Edits to a minibinder against a bacterial DUF1203 protein

The target was a bacterial DUF1203 domain-containing protein, with this sequence: MMRLAVRGIPTPDADQLRRGGPDANGQAALRRRAEGQGNPCRHCLDLIAEGDDKLVLSYRPFASPQPYAETGPVFLHAAGCERYDADALPAWFGFMTQALVRGYDAHDWIVYETGRVVVGRELEAACRSILENEAVAYVHIRSKFNCFQCRVERG

The site combined a helical patch bearing aromatic side chains with neighboring loops and strands. The 68-residue minibinder facing it began as: MSELEEIIERILRNNPDASVEEQARLIIRYGSPEKVRSAFKSPRFANSRFAPVVRKLKRYVEVEEKYQ

Predicted structure:
Amino acid sequence: MMRLAVRGIPTPDADQLRRGGPDANGQAALRRRAEGQGNPCRHCLDLIAEGDDKLVLSYRPFASPQPYAETGPVFLHAAGCERYDADALPAWFGFMTQALVRGYDAHDWIVYETGRVVVGRELEAACRSILENEAVAYVHIRSKFNCFQCRVERG
Amino acid sequence: MSELEEIIERILRNNPDASVEEQARLIIRYGSPEKVRSAFKSPRFANSRFAPVVRKLKRYVEVEEKYQ
């Protein structure tokens, strides 16, 4: 079975945002108190505890601007956390009702035959299936609202 | 006692050394998030040796869609 490499956003990106640097829209991240059930951090891919501070910001999960370089909102722990780096998705991903997955080529363009919507418990199998396509360099997982969740590569 | 509650208890009993994350991955295979969340509210877990681990598992099933 193909091994996956699952990572949160790069630590330099997270640290720059925590220091008040500009997000993808040129704005400093908003600081808010985490309320309610499970606020996901895109750096550690774990849940920000209710009552802790979170950052709310616009993130572009691509190295450069180009026609497929979508931006959108993510949360981060306002205090530091450790980048997620493992061979499996976080367990809470399995509880998503719908997720969008798409493969991207080495030039950051969508490999259109790879796009699909799956339930959370099927996400790892979907990522493996997409990554078997040699044109695909990586997969993005997004919620049904198109919010970026994480990047998945071959391990 | 629901079938899902029994399955969850069996998973917890049979995997005592598994991490909370590993147990969550096993459990999600057997029911929708809504059904699993409901099952964790059962009184059978509140007064059992599994109460501490079920409290930890609840955070994994309670992520609201609007935060994803």
């Amino acid at each position: 079975m193909m091994r996956l490499a699952v990572r949160g956003i790069p630590t330099p990106d997270a640290d720059q945002l925590r220091r008040g640097g500009p997000d993808a829209n040129g704005q400093a991240a908003l600081r808010r108190r985490a309320e309610g059930q499970g606020n996901p951090c895109r750096h550690c891919l774990d849940l920000i505890a209710e009552g802790d501070d979170k950052l709310v910001l616009s993130y572009r999960p691509f190295a450069s601007p180009q026609p497929y370089a979508e931006t959108g909102p993510v949360f981060l722990h306002a205090a530091g956390c450790e980048r997620y780096d493992a061979d499996a998705l976080p367990a809470w991903f399995g509880f998503m009702t719908q997720a969008l997955v798409r493969g991207y080529d080495a030039h950051d363009w969508i490999v259109y035959e790879t796009g699909r919507v799956v339930v959370g418990r099927e996400l790892e199998a979907a990522c493996r299936s997409i990554l078997e396509n040699e044109a695909v360099a990586y997969v993005h997982i997004r919620s049904k609202f198109n919010c970026f969740q994480c990047r998945v590569e071959r391990g | 006692m629901s079938e899902l509650e029994e399955i969850i208890e069996r998973i917890l009993r049979n995997n005592p050394d598994a991490s909370v994350e590993e147990q969550a991955r096993l459990i999600i295979r057997y029911g929708s998030p809504e059904k699993v969340r409901s099952a964790f509210k059962s009184p059978r877990f509140a007064n059992s040796r599994f109460a501490p681990v079920v409290r930890k598992l609840k955070r994994y099933v309670e992520v609201e869609e609007k935060y994803q």

On the target, A91, W92, G94 and F95 formed the helical patch, and the loops supplied P40, D46, L47, M96, T97 and K144, among others. Every structure and every effect on binding below was computed, and none was measured. Each mutant was made from the parent sequence, meaning the best design at that point.

The first mutant combined E21D and I28M in helix 2 with E65I in the binder's tail loop. E21 had touched target A91, I28 had lain against target G94 and F95, and E65 had made a hydrogen bond to target T97 and a salt bridge to target K144. Given these edits, binding was expected to be about the same, and the parent sequence stayed. D21 hydrogen-bonded to the backbone of target A91, M28 kept the same neighbors, and I65 only grazed the target. Gains and losses may have balanced.

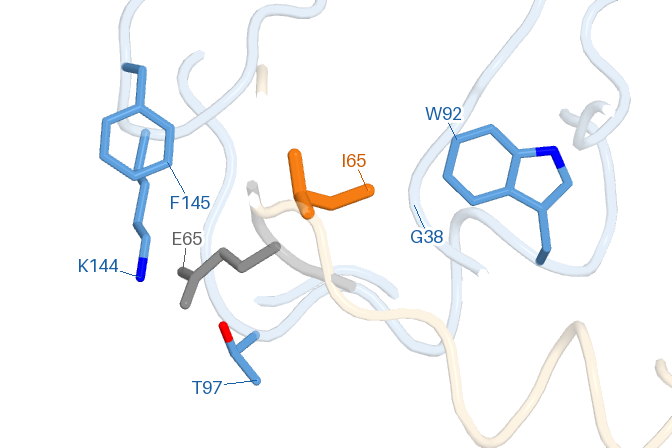
E65I near target T97 and K144, with the old side chain gray, the new one orange and target residues blue. Dashes in these pictures mark polar contacts in a single prediction; the text counts only contacts that most of the models share.

R25Y replaced a helix 2 arginine that hydrogen-bonded to the backbone of target L89 and rested on target A91. Under this edit, the predicted interface became much weaker. No reliable pose emerged, but tyrosine probably could not reproduce arginine's long, flexible reach to that backbone.

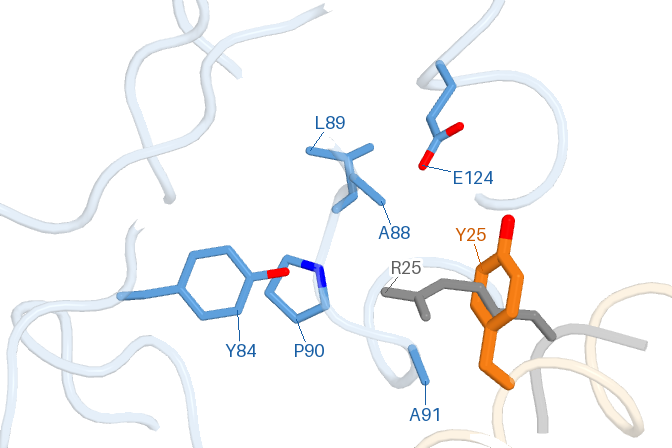
R25Y beside target L89, P90 and A91.

P33V, E62Q, V63S and E65W came together. P33 in helix 3 had touched target F95. In helix 4, E62 had met target Q37, and V63 target G38, L47 and W92, while E65 had engaged target T97 and K144. This mutant was flagged as probably looser than the parent sequence in the model. Its placement was uncertain, and no single edit could be blamed.

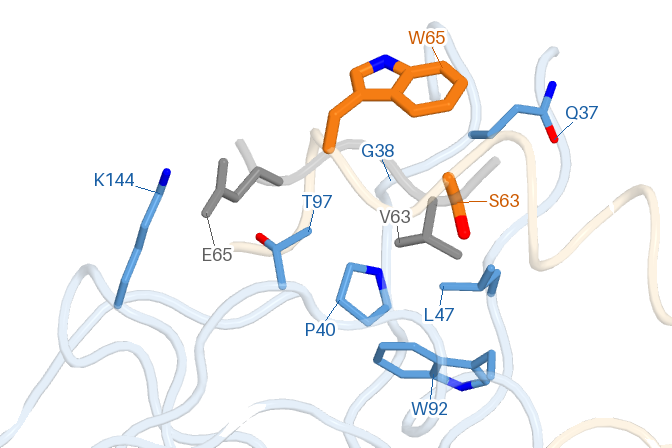
E65W and V63S with target L47, W92, T97 and K144.

R25W changed only the arginine that reached target L89 and A91. The binder bearing it was predicted to underperform the parent sequence by a wide margin and could not be placed reliably. Both aromatic replacements suggested that ring bulk was a poor substitute for arginine's shape and hydrogen bonding.

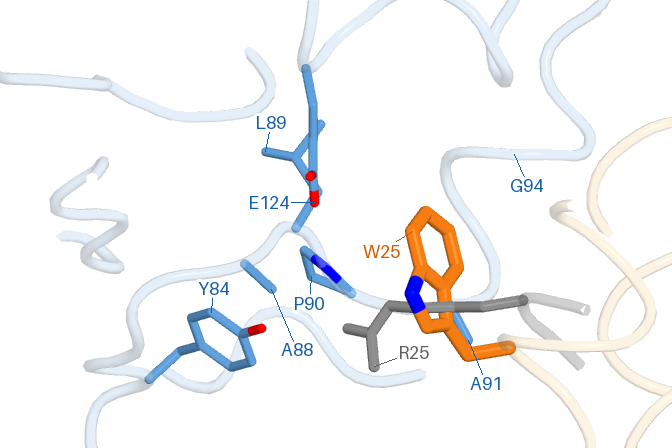
R25W beside target L89, A91 and E124.

R25K was joined by Y60F and V61G in helix 4. R25 had bonded to target L89, Y60 had touched target A91 and F95, and V61 had also met target F95. Judged against the parent sequence, the set conferred greatly diminished predicted binding. There was no dependable pose to inspect, though glycine could have both removed packing and loosened the helix.

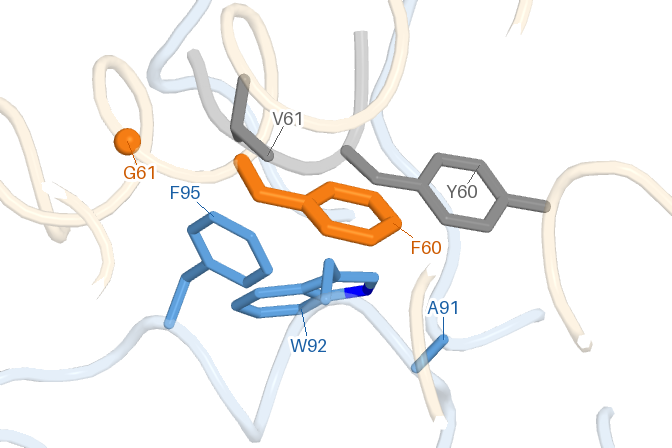
Y60F and V61G with target A91, W92 and F95.

E65R reversed the charge of the tail residue paired with target T97 and K144. Given this edit, the model expected diminished binding and left the pose unresolved. Since the mutant with neutral I65 had tolerated losing the salt bridge, repulsion from target K144 was a plausible cause.

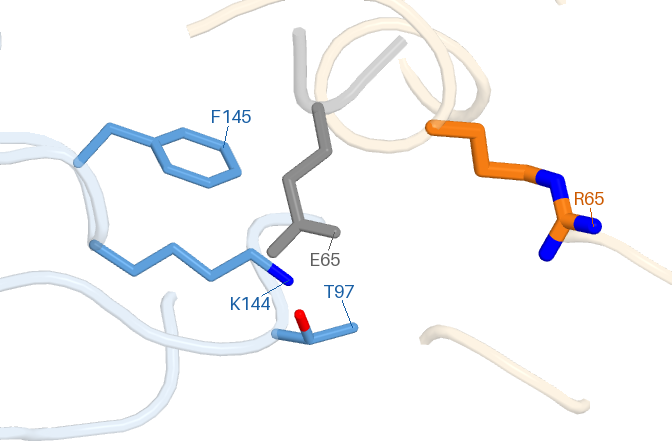
E65R near target T97, K144 and F145.

A24L in helix 2 came with E64W and K66S in the tail. A24 had hardly reached target A91 and F95, E64 had brushed target Q37, and K66 had no consistent partner. Under these edits, the predicted interface became much stronger, and the mutant became the parent sequence. L24 nestled against target W92 and F95. W64 hydrogen-bonded to the backbone of target W92 and touched target W92, F93, F95, M96 and Q149. Binder Y60 gained a hydrogen bond to target D46. Fuller burial of the aromatic patch probably helped, although no edit was isolated.

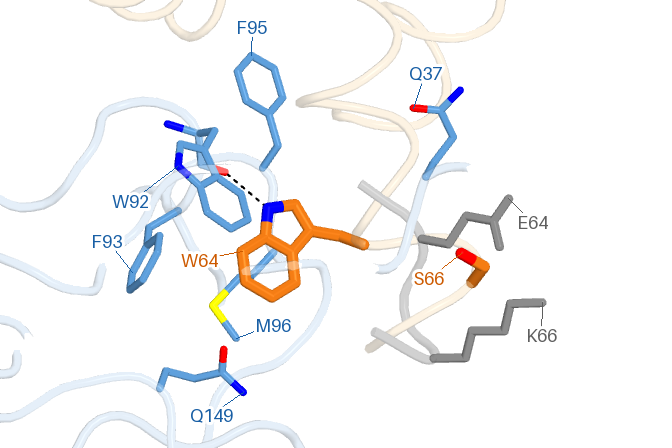
E64W and K66S with target Q37, W92, F95 and M96.

The next mutant carried L24M, S32T, R59H and Y60A. L24 had covered target W92 and F95, loop residue S32 had grazed target R121, R59 in helix 4 had touched target Q37 and L47, and Y60 had engaged target D46, L47 and W92. The prediction flagged it as probably far looser than the parent sequence. M24 kept its aromatic neighbors and H59 hydrogen-bonded to target Q37, but A60 retained only target W92. Losing the tyrosine's ring and hydroxyl was one likely cost.

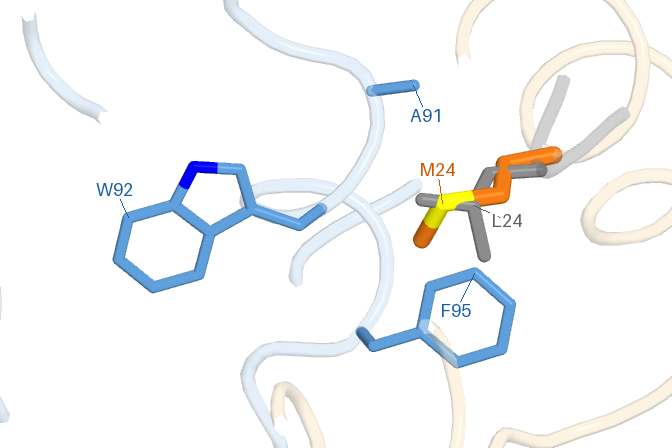
L24M against target A91, W92 and F95.

V61M lengthened the helix 4 residue resting on target F95. The binder bearing it fell far below the parent sequence in predicted binding. M61 still touched target F95, while binder I28 lost contact with target R121. The contacts did not explain so large a drop, though a longer side chain may have fitted poorly.

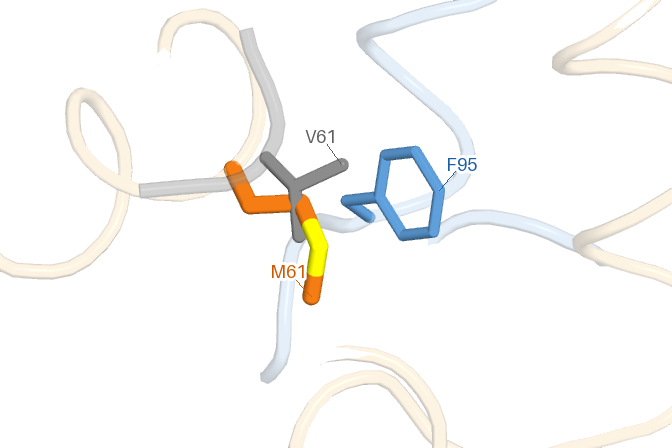
V61M against target F95.

E21L, Y60W and V63T were tried together. E21 had touched target P90 and bonded to the backbone of target A91, Y60 had engaged target D46, L47 and W92, and V63 had met target G38, L47 and W92. Judged against the parent sequence, they conferred sharply diminished binding in the model. No trustworthy pose resulted. Removing two hydrogen-bonding groups and adding polarity at a nonpolar contact could each have contributed.

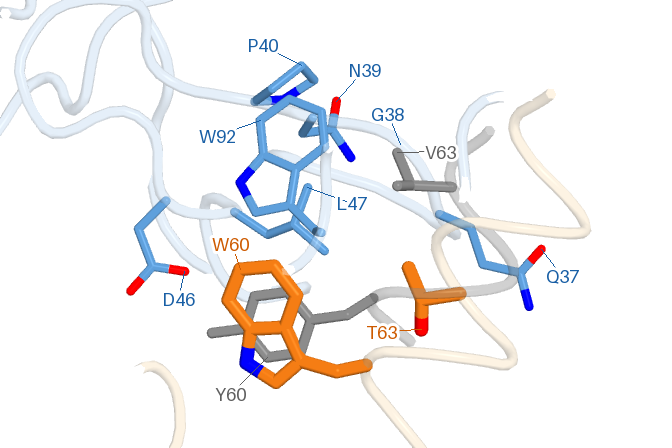
Y60W and V63T with target D46, L47 and W92.

I27Q in helix 2, E34Y in helix 3, E62S in helix 4 and Y67I in the tail changed residues that only skimmed target F95, T97, Q37 and G38, respectively. Given these edits, the model expected much poorer binding and could not settle on a pose. Such light contacts did not account for the loss, which might have arisen in the binder's own fold.

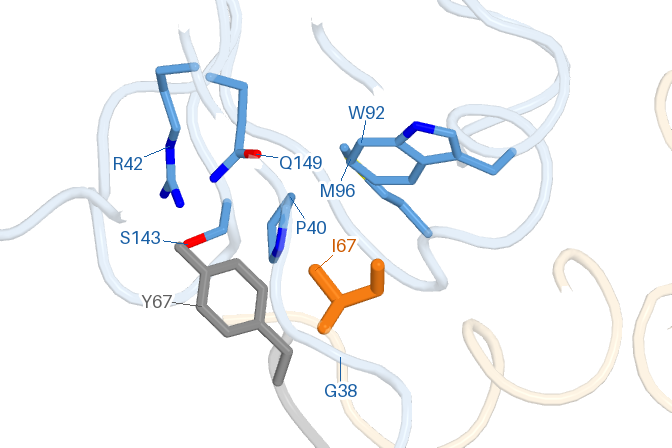
Y67I near target G38, P40, W92 and M96.

W64G removed the tail side chain that spread across target W92, F93, F95, M96 and Q149. Under this edit, the predicted interface became stronger, and G64 entered the parent sequence. Its backbone hydrogen-bonded with that of target T97, and the backbone of binder G31 bonded to target R121, although binder E21 lost its contacts. Glycine's flexibility probably let the tail lie against the target loop. In hindsight, the earlier gain may have owed more to L24 than to W64.

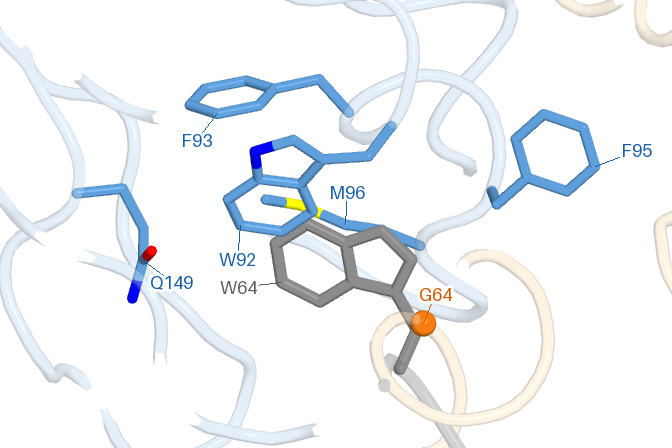
W64G with target W92, F95, M96 and Q149.

I28L, G64D and S66L followed. I28 had lain on target G94 and F95, G64 had paired with target T97, and S66 had brushed target G38. The model flagged this mutant as probably looser than the parent sequence. L66 reached target P40, W92, M96 and Q149, but L28 lost target G94 and D64 lost the bonds to target T97. The backbone pairing may have been worth more than the added packing.

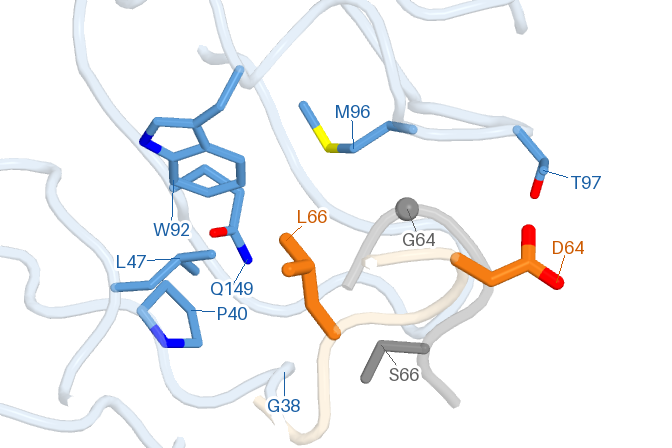
S66L and G64D with target P40, W92, M96 and T97.

R25L, I28Y and P33W altered the arginine bonded to target L89 and two residues lying on target F95. The binder bearing them was predicted to underperform the parent sequence severely. L25 touched target A91, G94 and F95 without the hydrogen bond, Y28 kept only target F95, and W33 made no lasting contact. Binder L24 also lost target F95, so crowding may have compounded the missing bond.

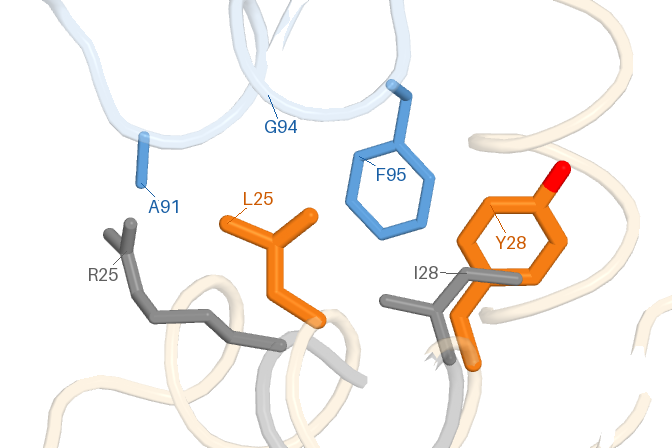
R25L and I28Y with target A91, G94 and F95, the old binder laid onto the new pose.

I28L was then made alone, at the position facing target G94 and F95. Judged against the parent sequence, it conferred essentially no change in predicted binding and was not kept. L28 held both neighbors and added packing and a backbone hydrogen bond to target R121, while binder L57 and Y60 lost target F95. The two isomers appeared interchangeable here.

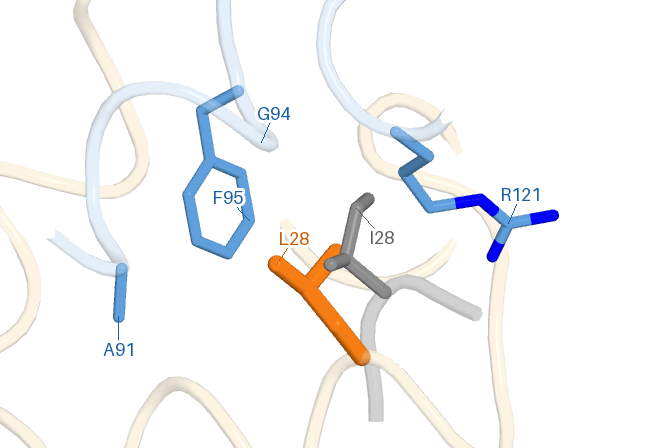
I28L beside target G94, F95 and R121.

Another mutant combined V20L, I28L, G31Q and Y67I. V20 in helix 2 had no regular partner, I28 had touched target G94 and F95, loop residue G31 had bonded to target R121, and Y67 had leaned on target F145. Given these edits, binding was expected to be greatly diminished. L20 stayed clear, L28 kept its neighbors and I67 reached target P40, W92 and M96, but Q31 lost the backbone bond. As I28L alone had been neutral, replacing the glycine was a reasonable suspect.

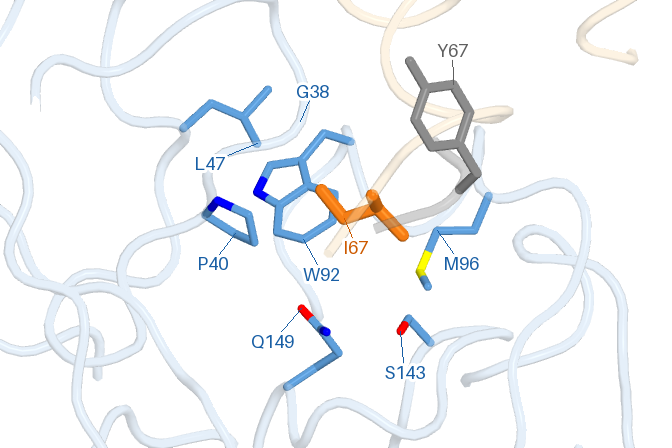
Y67I with target P40, W92 and M96, the old binder laid onto the new pose.

E21I, Y60S, G64S and E65F were applied together. E21 had grazed target A91, and E65 target T97 and K144. Y60 had spanned target L47, A91, W92 and F95, and G64 had paired with target T97. Under these edits, the modelled interface became far weaker, with no clear pose. Shrinking Y60 and restricting the tail were both plausible causes.

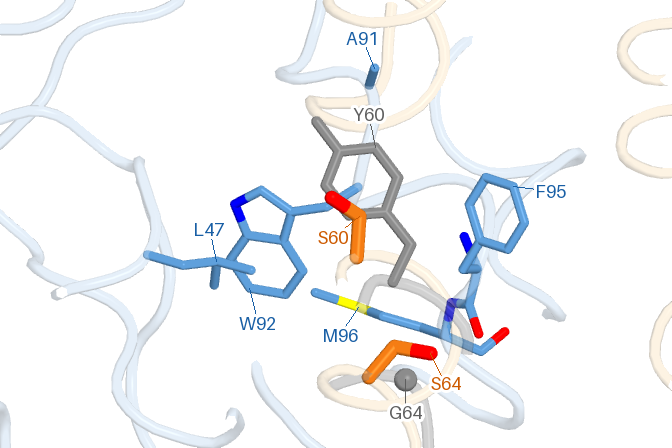
Y60S and G64S with target L47, W92 and F95, the mutant laid onto the earlier design's pose.

E22R, I28L, A46Q and Y67V came next. E22 in helix 2 and A46 in a loop had no stable contacts, I28 had met target G94 and F95, and Y67 had touched target F145. The prediction flagged this mutant as probably tighter than the parent sequence, and all four edits were carried forward. V67 settled among target P40, W92, M96 and S143, L28 added target R121, and binder E21 regained target P90 and A91. R22 and Q46 remained unengaged. The compact valine may have suited its niche, but I67 had made similar contacts in a poorer mutant, so credit remained uncertain.

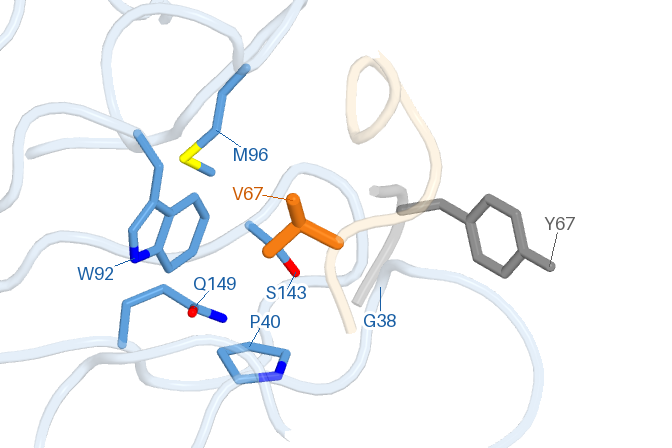
Y67V with target P40, W92, M96 and S143, the old binder laid onto the new pose.

V61A shortened the helix 4 residue against target F95. The binder bearing it was predicted to underperform the parent sequence. A61 still touched target F95, but binder L24 lost target W92 and binder L28 lost target G94 and R121. With methionine also disfavored, valine seemed to be the size that kept the surrounding contacts seated.

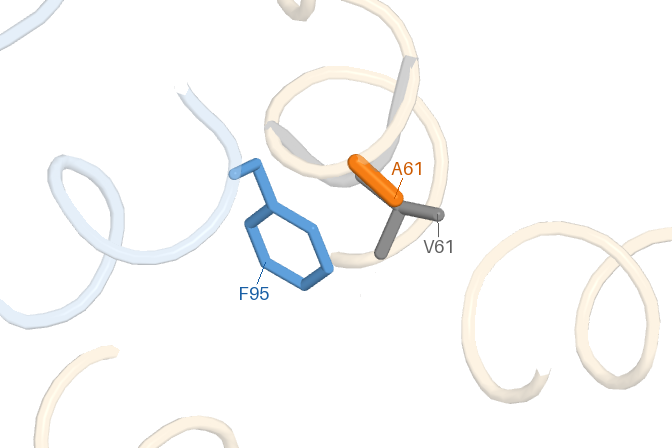
V61A against target F95.

The best design overall carried E22R, A24L, I28L, A46Q, E64G, K66S and Y67V. It had a confidently modelled interface and far better predicted binding than the start. Its sequence was: MSELEEIIERILRNNPDASVERQLRLILRYGSPEKVRSAFKSPRFQNSRFAPVVRKLKRYVEVGESVQ

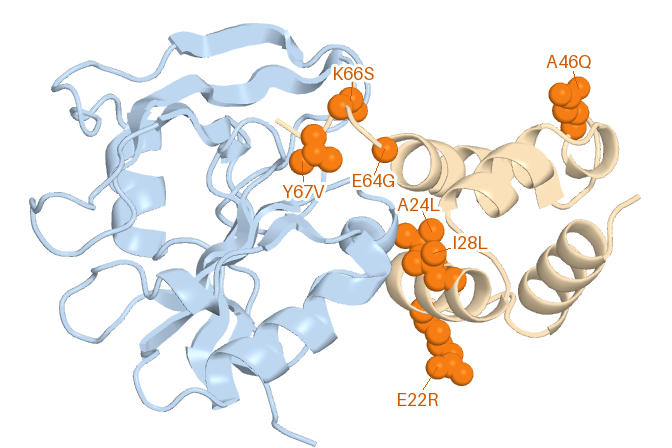
The final complex, with the target pale blue, the binder pale orange and side chains that differ from the start as orange spheres.

The predictions favored medium-sized nonpolar side chains around target W92 and F95: leucine at binder position 24, leucine or isoleucine at 28, and valine at 61 and 63, supported by binder P33 and V36. They favored polar anchors around that core, with binder R25 and E21 reaching the backbones of target L89 and A91, and binder Y60 bonding to target D46 while covering target L47 and W92. In the tail, they favored glycine at 64 for backbone pairing with target T97 and, less certainly, valine at 67. The clearest things to avoid were aromatic rings at 25, a longer or shorter side chain at 61, and positive charge at 65 near target K144. Every mutant that replaced binder Y60 also had much poorer predicted binding, though always alongside other edits.